A methionine on a helix, next to a phenylalanine on a neighbouring strand, lay at the centre of the site where a nanobody met its target, a DUF2493 domain-containing protein. All structures and binding outcomes described here were computed, not measured.

Target sequence: MQKKRREKAVKLAIVGSRTMGEEFYELLEKNVPNGVTTILSGGAKGADSLARRVAQERKIPLEEILPNYKIFGKMAPIVRNREIVQKADLVLCLWDGASPGTRNVIALCMELNKPFQLLEPEL

Starting nanobody: QVQLQESGGGLVQAGGSLRLSCAASGRTSSLNSMGWFRQAPGKEREFVATILFKAGITYYTDSVKGRFTISRDNAKNTVYLQMNSLKPDDTAVYYCAANGNKLYEVMGFEGDAYWGQGTQVTVSS

Predicted complex (target, then binder):
């Protein structure tokens, strides 16, 4: 019996502004590529809630990477964002154009040479 | 479908400045980013700087941060690289690149990108 060498994990991080409500679900969902085996998110509100819904509706396992305030204090969201980008194969950013957390993720993608797509909803 | 025309290269002494320009023509409305790469003799082409059009975000390789500035003139579809405090190690052929791919990759301009012909920058000690 031959094990297929095409069994590869494809981890999609879905990140974005806390201001991204359910009205942006369809924009996000239509941009989620086929073949994703795990969705990573930060476990917050907004875009992270949309990631949870995508994972549920597409039946893709969700891994939420939460900030560890006990260890990292006020730096916890920044450390968590780096972990998300490091683990991801591809990052999908849903950004309101302003939130500093999502700007930080975009900068990390560029620093770590991580492929990403930026979704900028017309509001 | 997109043509890139570079200018501004030349010979300069260490510590000096140059400004490179890259004008895009053709189907420029499909472009999402432009950037600069460089290749020194005997080395692989390396990333220098990029600008994302819609987000206005710039990014630089570590060796040029604080010395180089990428900017864009939206009205002319032209991207500039202001190079200050030049060092002999900056000597290279500088290439403009442009990409219309929704997927941004700093190192992923190859294959789907448009490239200029290159302009020589030589920094003498």
């Amino acid at each position: 019996m031959q094990k297929k060498r095409r069994e590869k994990a494809v981890k999609l991080a879905i990140v974005g502004s806390r201001t991204m409500g359910e009205e942006f679900y369809e924009l996000l969902e239509k941009n989620v590529p086929n073949g994703v085996t795990t969705i990573l998110s930060g476990g917050a509100k907004g875009a992270d809630s949309l990631a949870r819904r995508v994972a549920q509706e597409r039946k893709i396992p969700l891994e939420e990477i939460l900030p560890n305030y006990k260890i990292f204090g006020k730096m916890a969201p920044i450390v968590r964002n780096r972990e998300i980008v490091q683990k991801a194969d591809l990052v999908l950013c849903l950004w309101d154009g302003a939130s500093p957390g999502t700007r930080n993720v975009i900068a990390l993608c560029m620093e770590l040479n991580k492929p990403f797509q930026l979704l900028e909803p017309e509001l | 479908q997109v043509q890139l025309q570079e200018s501004g290269g030349g010979l300069v002494q260490a510590g000096g400045s140059l400004r490179l320009s890259c004008a895009a023509s053709g189907r420029t409305s499909s472009l999402n980013s432009m950037g600069w790469f460089r290749q020194a003799p005997g080395k692989e082409r390396e990333f220098v700087a990029t600008i994302l059009f819609k987000a206005g975000i710039t990014y630089y390789t570590d060796s040029v941060k604080g010395r180089f500035t990428i900017s864009r003139d939206n009205a002319k579809n032209t991207v500039y690289l202001q190079m200050n405090s030049l060092k002999p190690d900056d000597t290279a052929v500088y290439y403009c690149a442009a990409n219309g791919n929704k997927l941004y990759e700093v190192m992923g301009f190859e294959g789907d990108a448009y490239w200029g012909q290159g302009t020589q920058v030589t920094v003498s000690s």

Residues are numbered sequentially along each chain, not by an antibody scheme. That methionine, target M110, touched both CDR2 and CDR3 of the binder, while the CDR3 backbone paired with that of target F116.

## Mutant 1: Y59F

Binder Y59, in CDR2, rested against target M110 and E111. Removing its hydroxyl weakened the modelled interaction. The mutant could not be placed reliably, so a role for the hydroxyl near the charged E111 remained a guess.

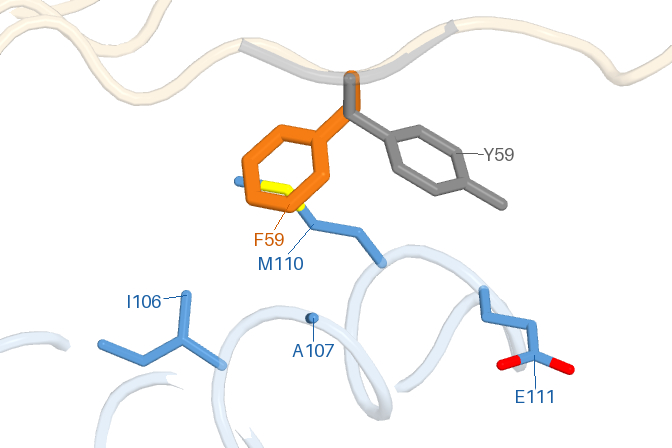
Y59F is laid onto the earlier pose, with the old side chain gray, the new one orange, and target I106, A107, M110 and E111 blue. The close-ups each come from a single predicted structure, whose polar contacts are dashed; the text follows the consensus of the predictions, so the two can differ.

## Mutant 2: K102S

In CDR3, binder K102 lay against target Q117. With a short, polar serine there, the nanobody was predicted to bind more weakly. No dependable pose emerged, but serine may have lacked the reach of lysine.

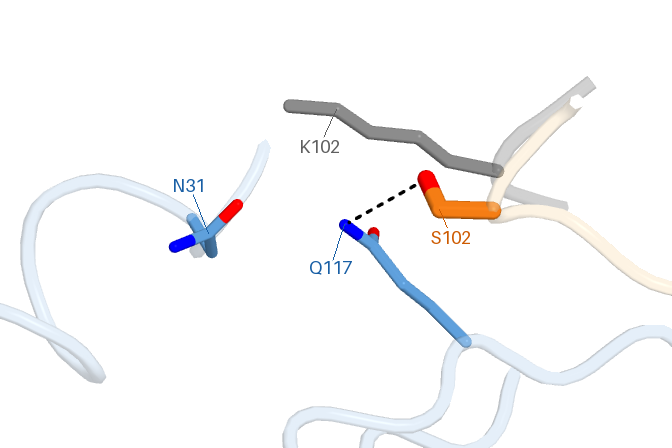
K102S is shown with target N31 and Q117.

## Mutant 3: K102A

The same lysine beside target Q117 was next cut back to alanine. This mutation was also expected to hurt, and it left the pose uncertain. With polar and nonpolar short residues both falling behind, lysine's length or charge probably mattered.

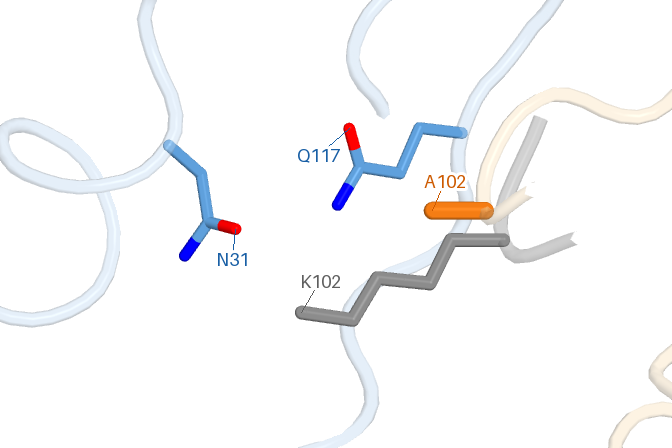
K102A appears beside target N31 and Q117.

## Mutant 4: L52G

Binder L52, in CDR2, bridged target M110 and F116, and glycine removed its side chain entirely. The modelled interaction became far weaker. There was no trustworthy pose to inspect, though uncovering this hydrophobic patch and loosening the loop were both plausible costs.

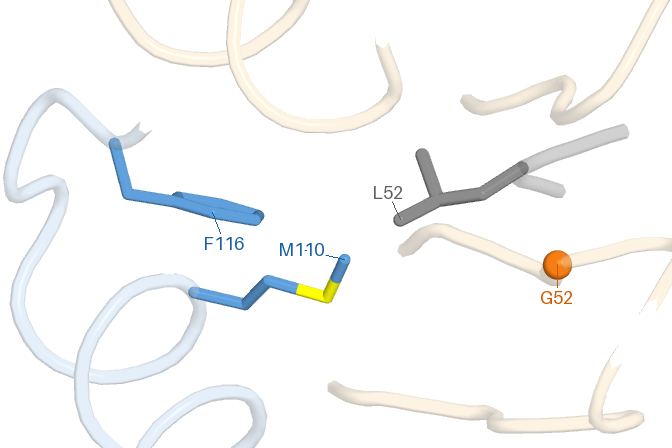
L52G is shown with target M110 and F116.

## Mutant 5: L52F

Phenylalanine put a larger, aromatic group where binder L52 had touched target M110 and F116. Predicted binding fell sharply, again without a reliable placement. Hydrophobicity alone seemed insufficient, perhaps because a rigid ring could not fit the space leucine occupied.

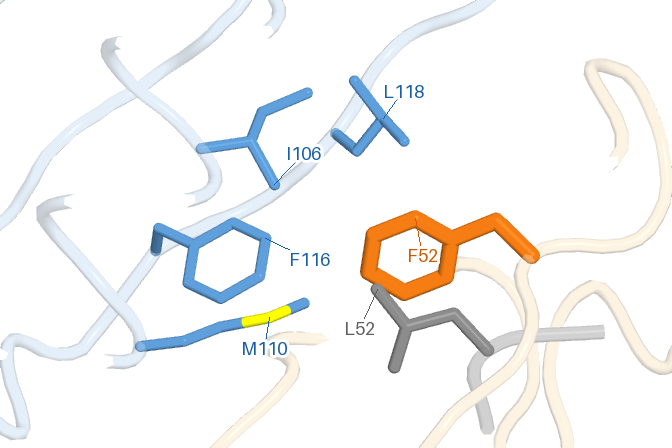
L52F is drawn among target I106, M110, F116 and L118.

## Mutant 6: Y104R

Binder Y104, in CDR3, lay against target F116 and shared a backbone-to-backbone hydrogen bond with it. Arginine here was expected to hurt badly. Its contacts could not be assigned with confidence, but a charged group would likely suit these nonpolar surroundings poorly.

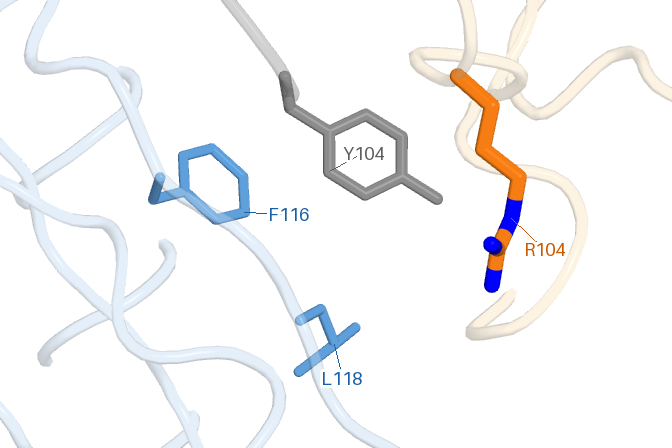
Y104R is laid onto the earlier pose beside target F116 and L118.

## Mutant 7: L103I

Binder L103, in CDR3, contacted target L90, P115 and F116, and isoleucine moved its branch point closer to the backbone. The modelled interaction grew stronger, and this mutant replaced the starting design as the running best.

I103 kept only L90, while binder I57 lost target M110 and binder Y59 lost target E111. These losses did not explain the gain. Possibly the preference of β-branched residues for an extended backbone steadied CDR3 along the target strand.

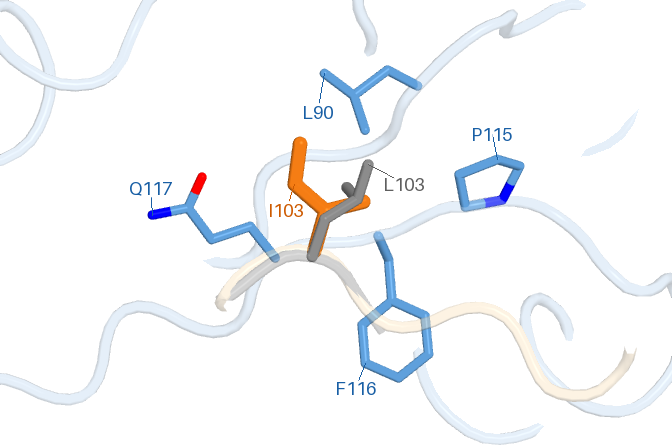
L103I is shown with target L90, P115, F116 and Q117.

## Mutant 8: Y104M

In the running best, binder Y104 touched target M110 as well as F116. With methionine in its place, the nanobody was predicted to bind more weakly.

M104 kept the packing and backbone bond with F116 but lost M110. Binder I57 traded target W95 for R103, and binder Y59 and I103 picked up target E111 and Q117, respectively. A flexible chain probably covered the hydrophobic patch less well than a ring.

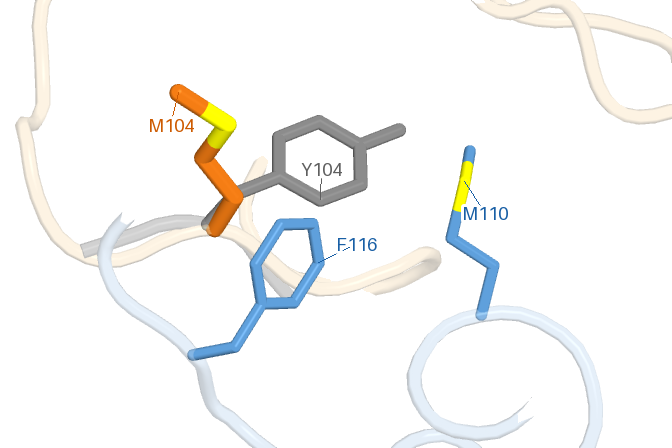
Y104M appears with target M110 and F116.

## Mutant 9: Y104F

Phenylalanine removed just the hydroxyl from binder Y104, the ring against target M110 and F116. Predicted binding tightened, and Y104F joined L103I in the running best.

F104 preserved both contacts and the backbone bond. Binder Y59 regained target E111, and binder E105 gained a hydrogen bond to target N113. Taken with the arginine and methionine results, this suggested a preference for an aromatic ring without a polar tip, which can be costly to bury.

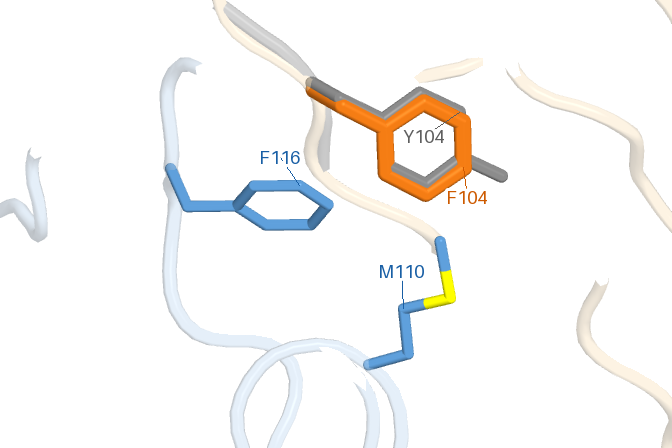
Y104F is drawn beside target M110 and F116.

## Mutant 10: E105N

Binder E105, in CDR3, touched target N113 and P115 and hydrogen-bonded to the former. The shorter, neutral asparagine made the modelled interaction weaker.

N105 retained only P115. The backbone bond from binder V106 to target N113 also disappeared, as did the contact of binder Y59 with target E111. Glutamate's reach or charge was probably needed to engage N113.

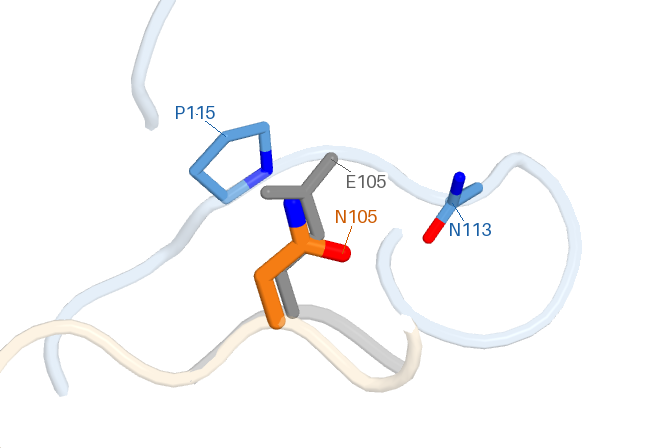
E105N is shown with target N113 and P115.

## Mutant 11: F53L

Binder F53, in CDR2, had no persistent contact with the target. Changing it to leucine was expected to help, and F53L was carried forward with L103I and Y104F.

L53 made no lasting contact either, but its neighbours changed partners. Binder K54 gave up target L118 and hydrogen-bonded to the backbone of target E120, binder I57 reached target R103, and binder A55 left target W95. The benefit was probably indirect, arising from how the loop settled.

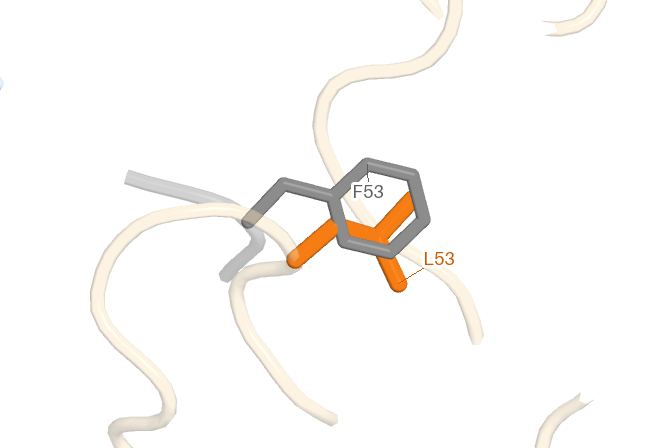
F53L is shown with no target residue near enough to draw.

## Mutant 12: E105N with L53 present

Asparagine was tried again on the updated running best, where binder E105 still bonded to target N113 and touched P115. Once more the mutant was predicted to bind more weakly. N105 kept P115 and lost N113, this time with no changes elsewhere, which pointed more directly to the N113 interaction as the cause.

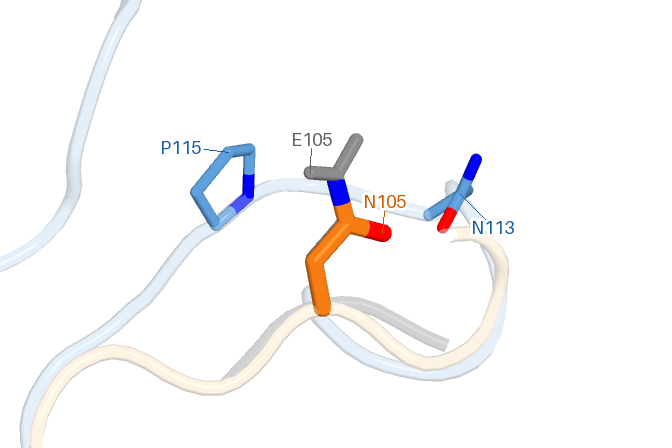
E105N appears again beside target N113 and P115.

## Mutant 13: V106A

Binder V106, in CDR3, sat against target M110 and bonded through its backbone to target N113. Trimming it to alanine greatly weakened the modelled interaction. A106 still touched M110, but the hydrogen bond was gone. A lone methyl group likely buried too little of the methionine.

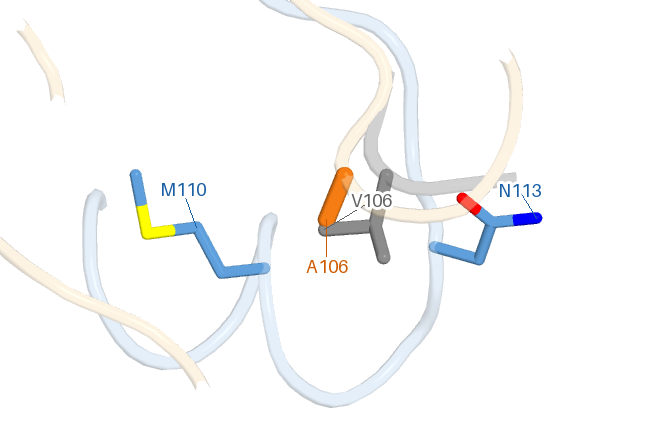
V106A is drawn with target M110 and N113.

## Mutant 14: L52A

Alanine shortened binder L52, which still spanned target M110 and F116. This mutant was predicted to bind far more weakly.

A52 only grazed M110 and lost F116. Binder K54 also lost its bond to target E120, although binder I103 gained target Q117. Together with glycine and phenylalanine, this implied a space closely matched to leucine's size and shape.

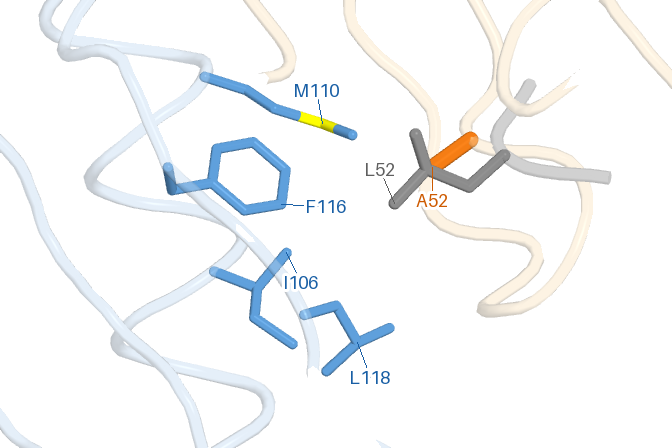
L52A is shown among target I106, M110, F116 and L118.

## Mutant 15: K102H

Histidine placed a ring where binder K102 met target Q117. The mutation was expected to hurt. H102 still touched Q117, and binder A55 regained target W95, so the contacts offered no explanation. Like serine and alanine, however, histidine lacks the long chain and dependable positive charge of lysine, either of which may have counted.

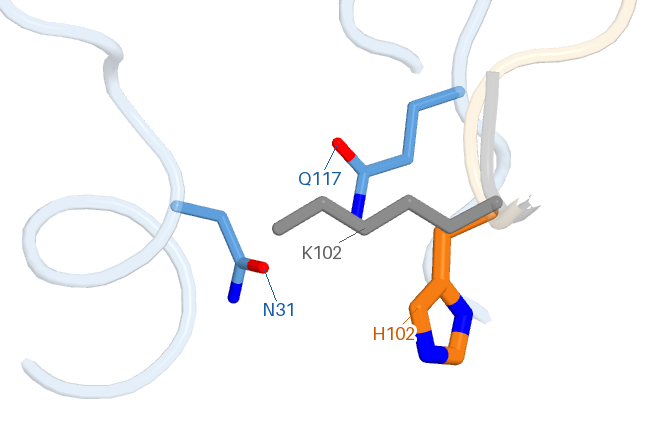
K102H appears with target N31 and Q117.

## Mutant 16: V106I

Isoleucine added a carbon to binder V106, which touched target M110 and bonded to N113. Predicted binding was essentially unchanged, and the running best kept valine.

The isoleucine held M110 but lost the N113 bond, while binder I57 lost target M110 and binder A55 gained target W95. Since alanine had lost the same bond, its large penalty more likely came from missing bulk.

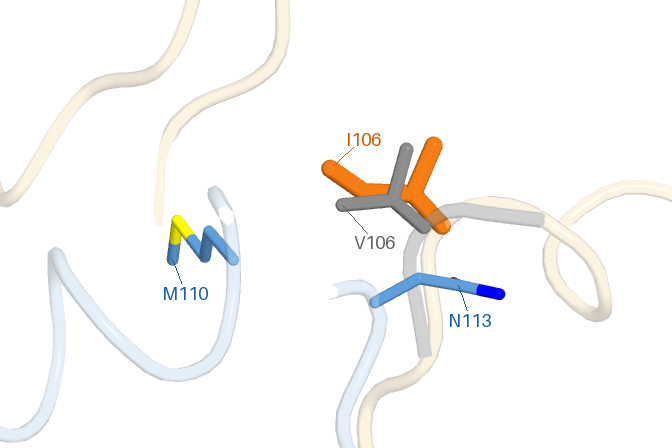
V106I is shown beside target M110 and N113.

## The final design

The best design combined F53L, L103I and Y104F. It was predicted to bind far more tightly than the starting nanobody, with a confidently modelled interface.

Final nanobody: QVQLQESGGGLVQAGGSLRLSCAASGRTSSLNSMGWFRQAPGKEREFVATILLKAGITYYTDSVKGRFTISRDNAKNTVYLQMNSLKPDDTAVYYCAANGNKIFEVMGFEGDAYWGQGTQVTVSS

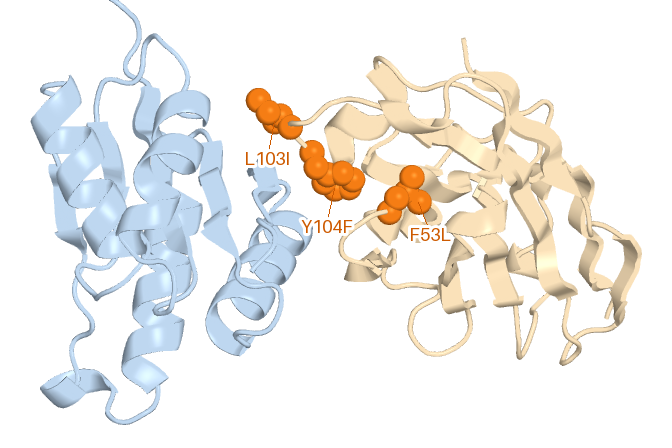
The whole final complex is shown with the target pale blue, the binder pale orange, and the side chains changed by F53L, L103I and Y104F as orange spheres.

## What this target wants from a binder

The predictions favored well-fitted hydrophobic cover over target M110 and F116: leucine at binder position 52, phenylalanine at 104, and valine or isoleucine at 106. Binder I57 and Y59 extended that cover along the helix. CDR3 followed the target strand, with isoleucine preferred to leucine at 103, a backbone bond from 104 to target F116, and bonds to target N113 from glutamate at 105 and the backbones of 106 and 107. At the margins, the models favored lysine at 102 and leucine at 53, the latter apparently acting through its neighbours.

The changes most clearly to avoid were shrinking or enlarging binder L52, putting arginine at 104, and trimming 106 to alanine. Smaller predicted penalties came from removing the hydroxyl of Y59, replacing K102 or E105, and exchanging the ring at 104 for methionine.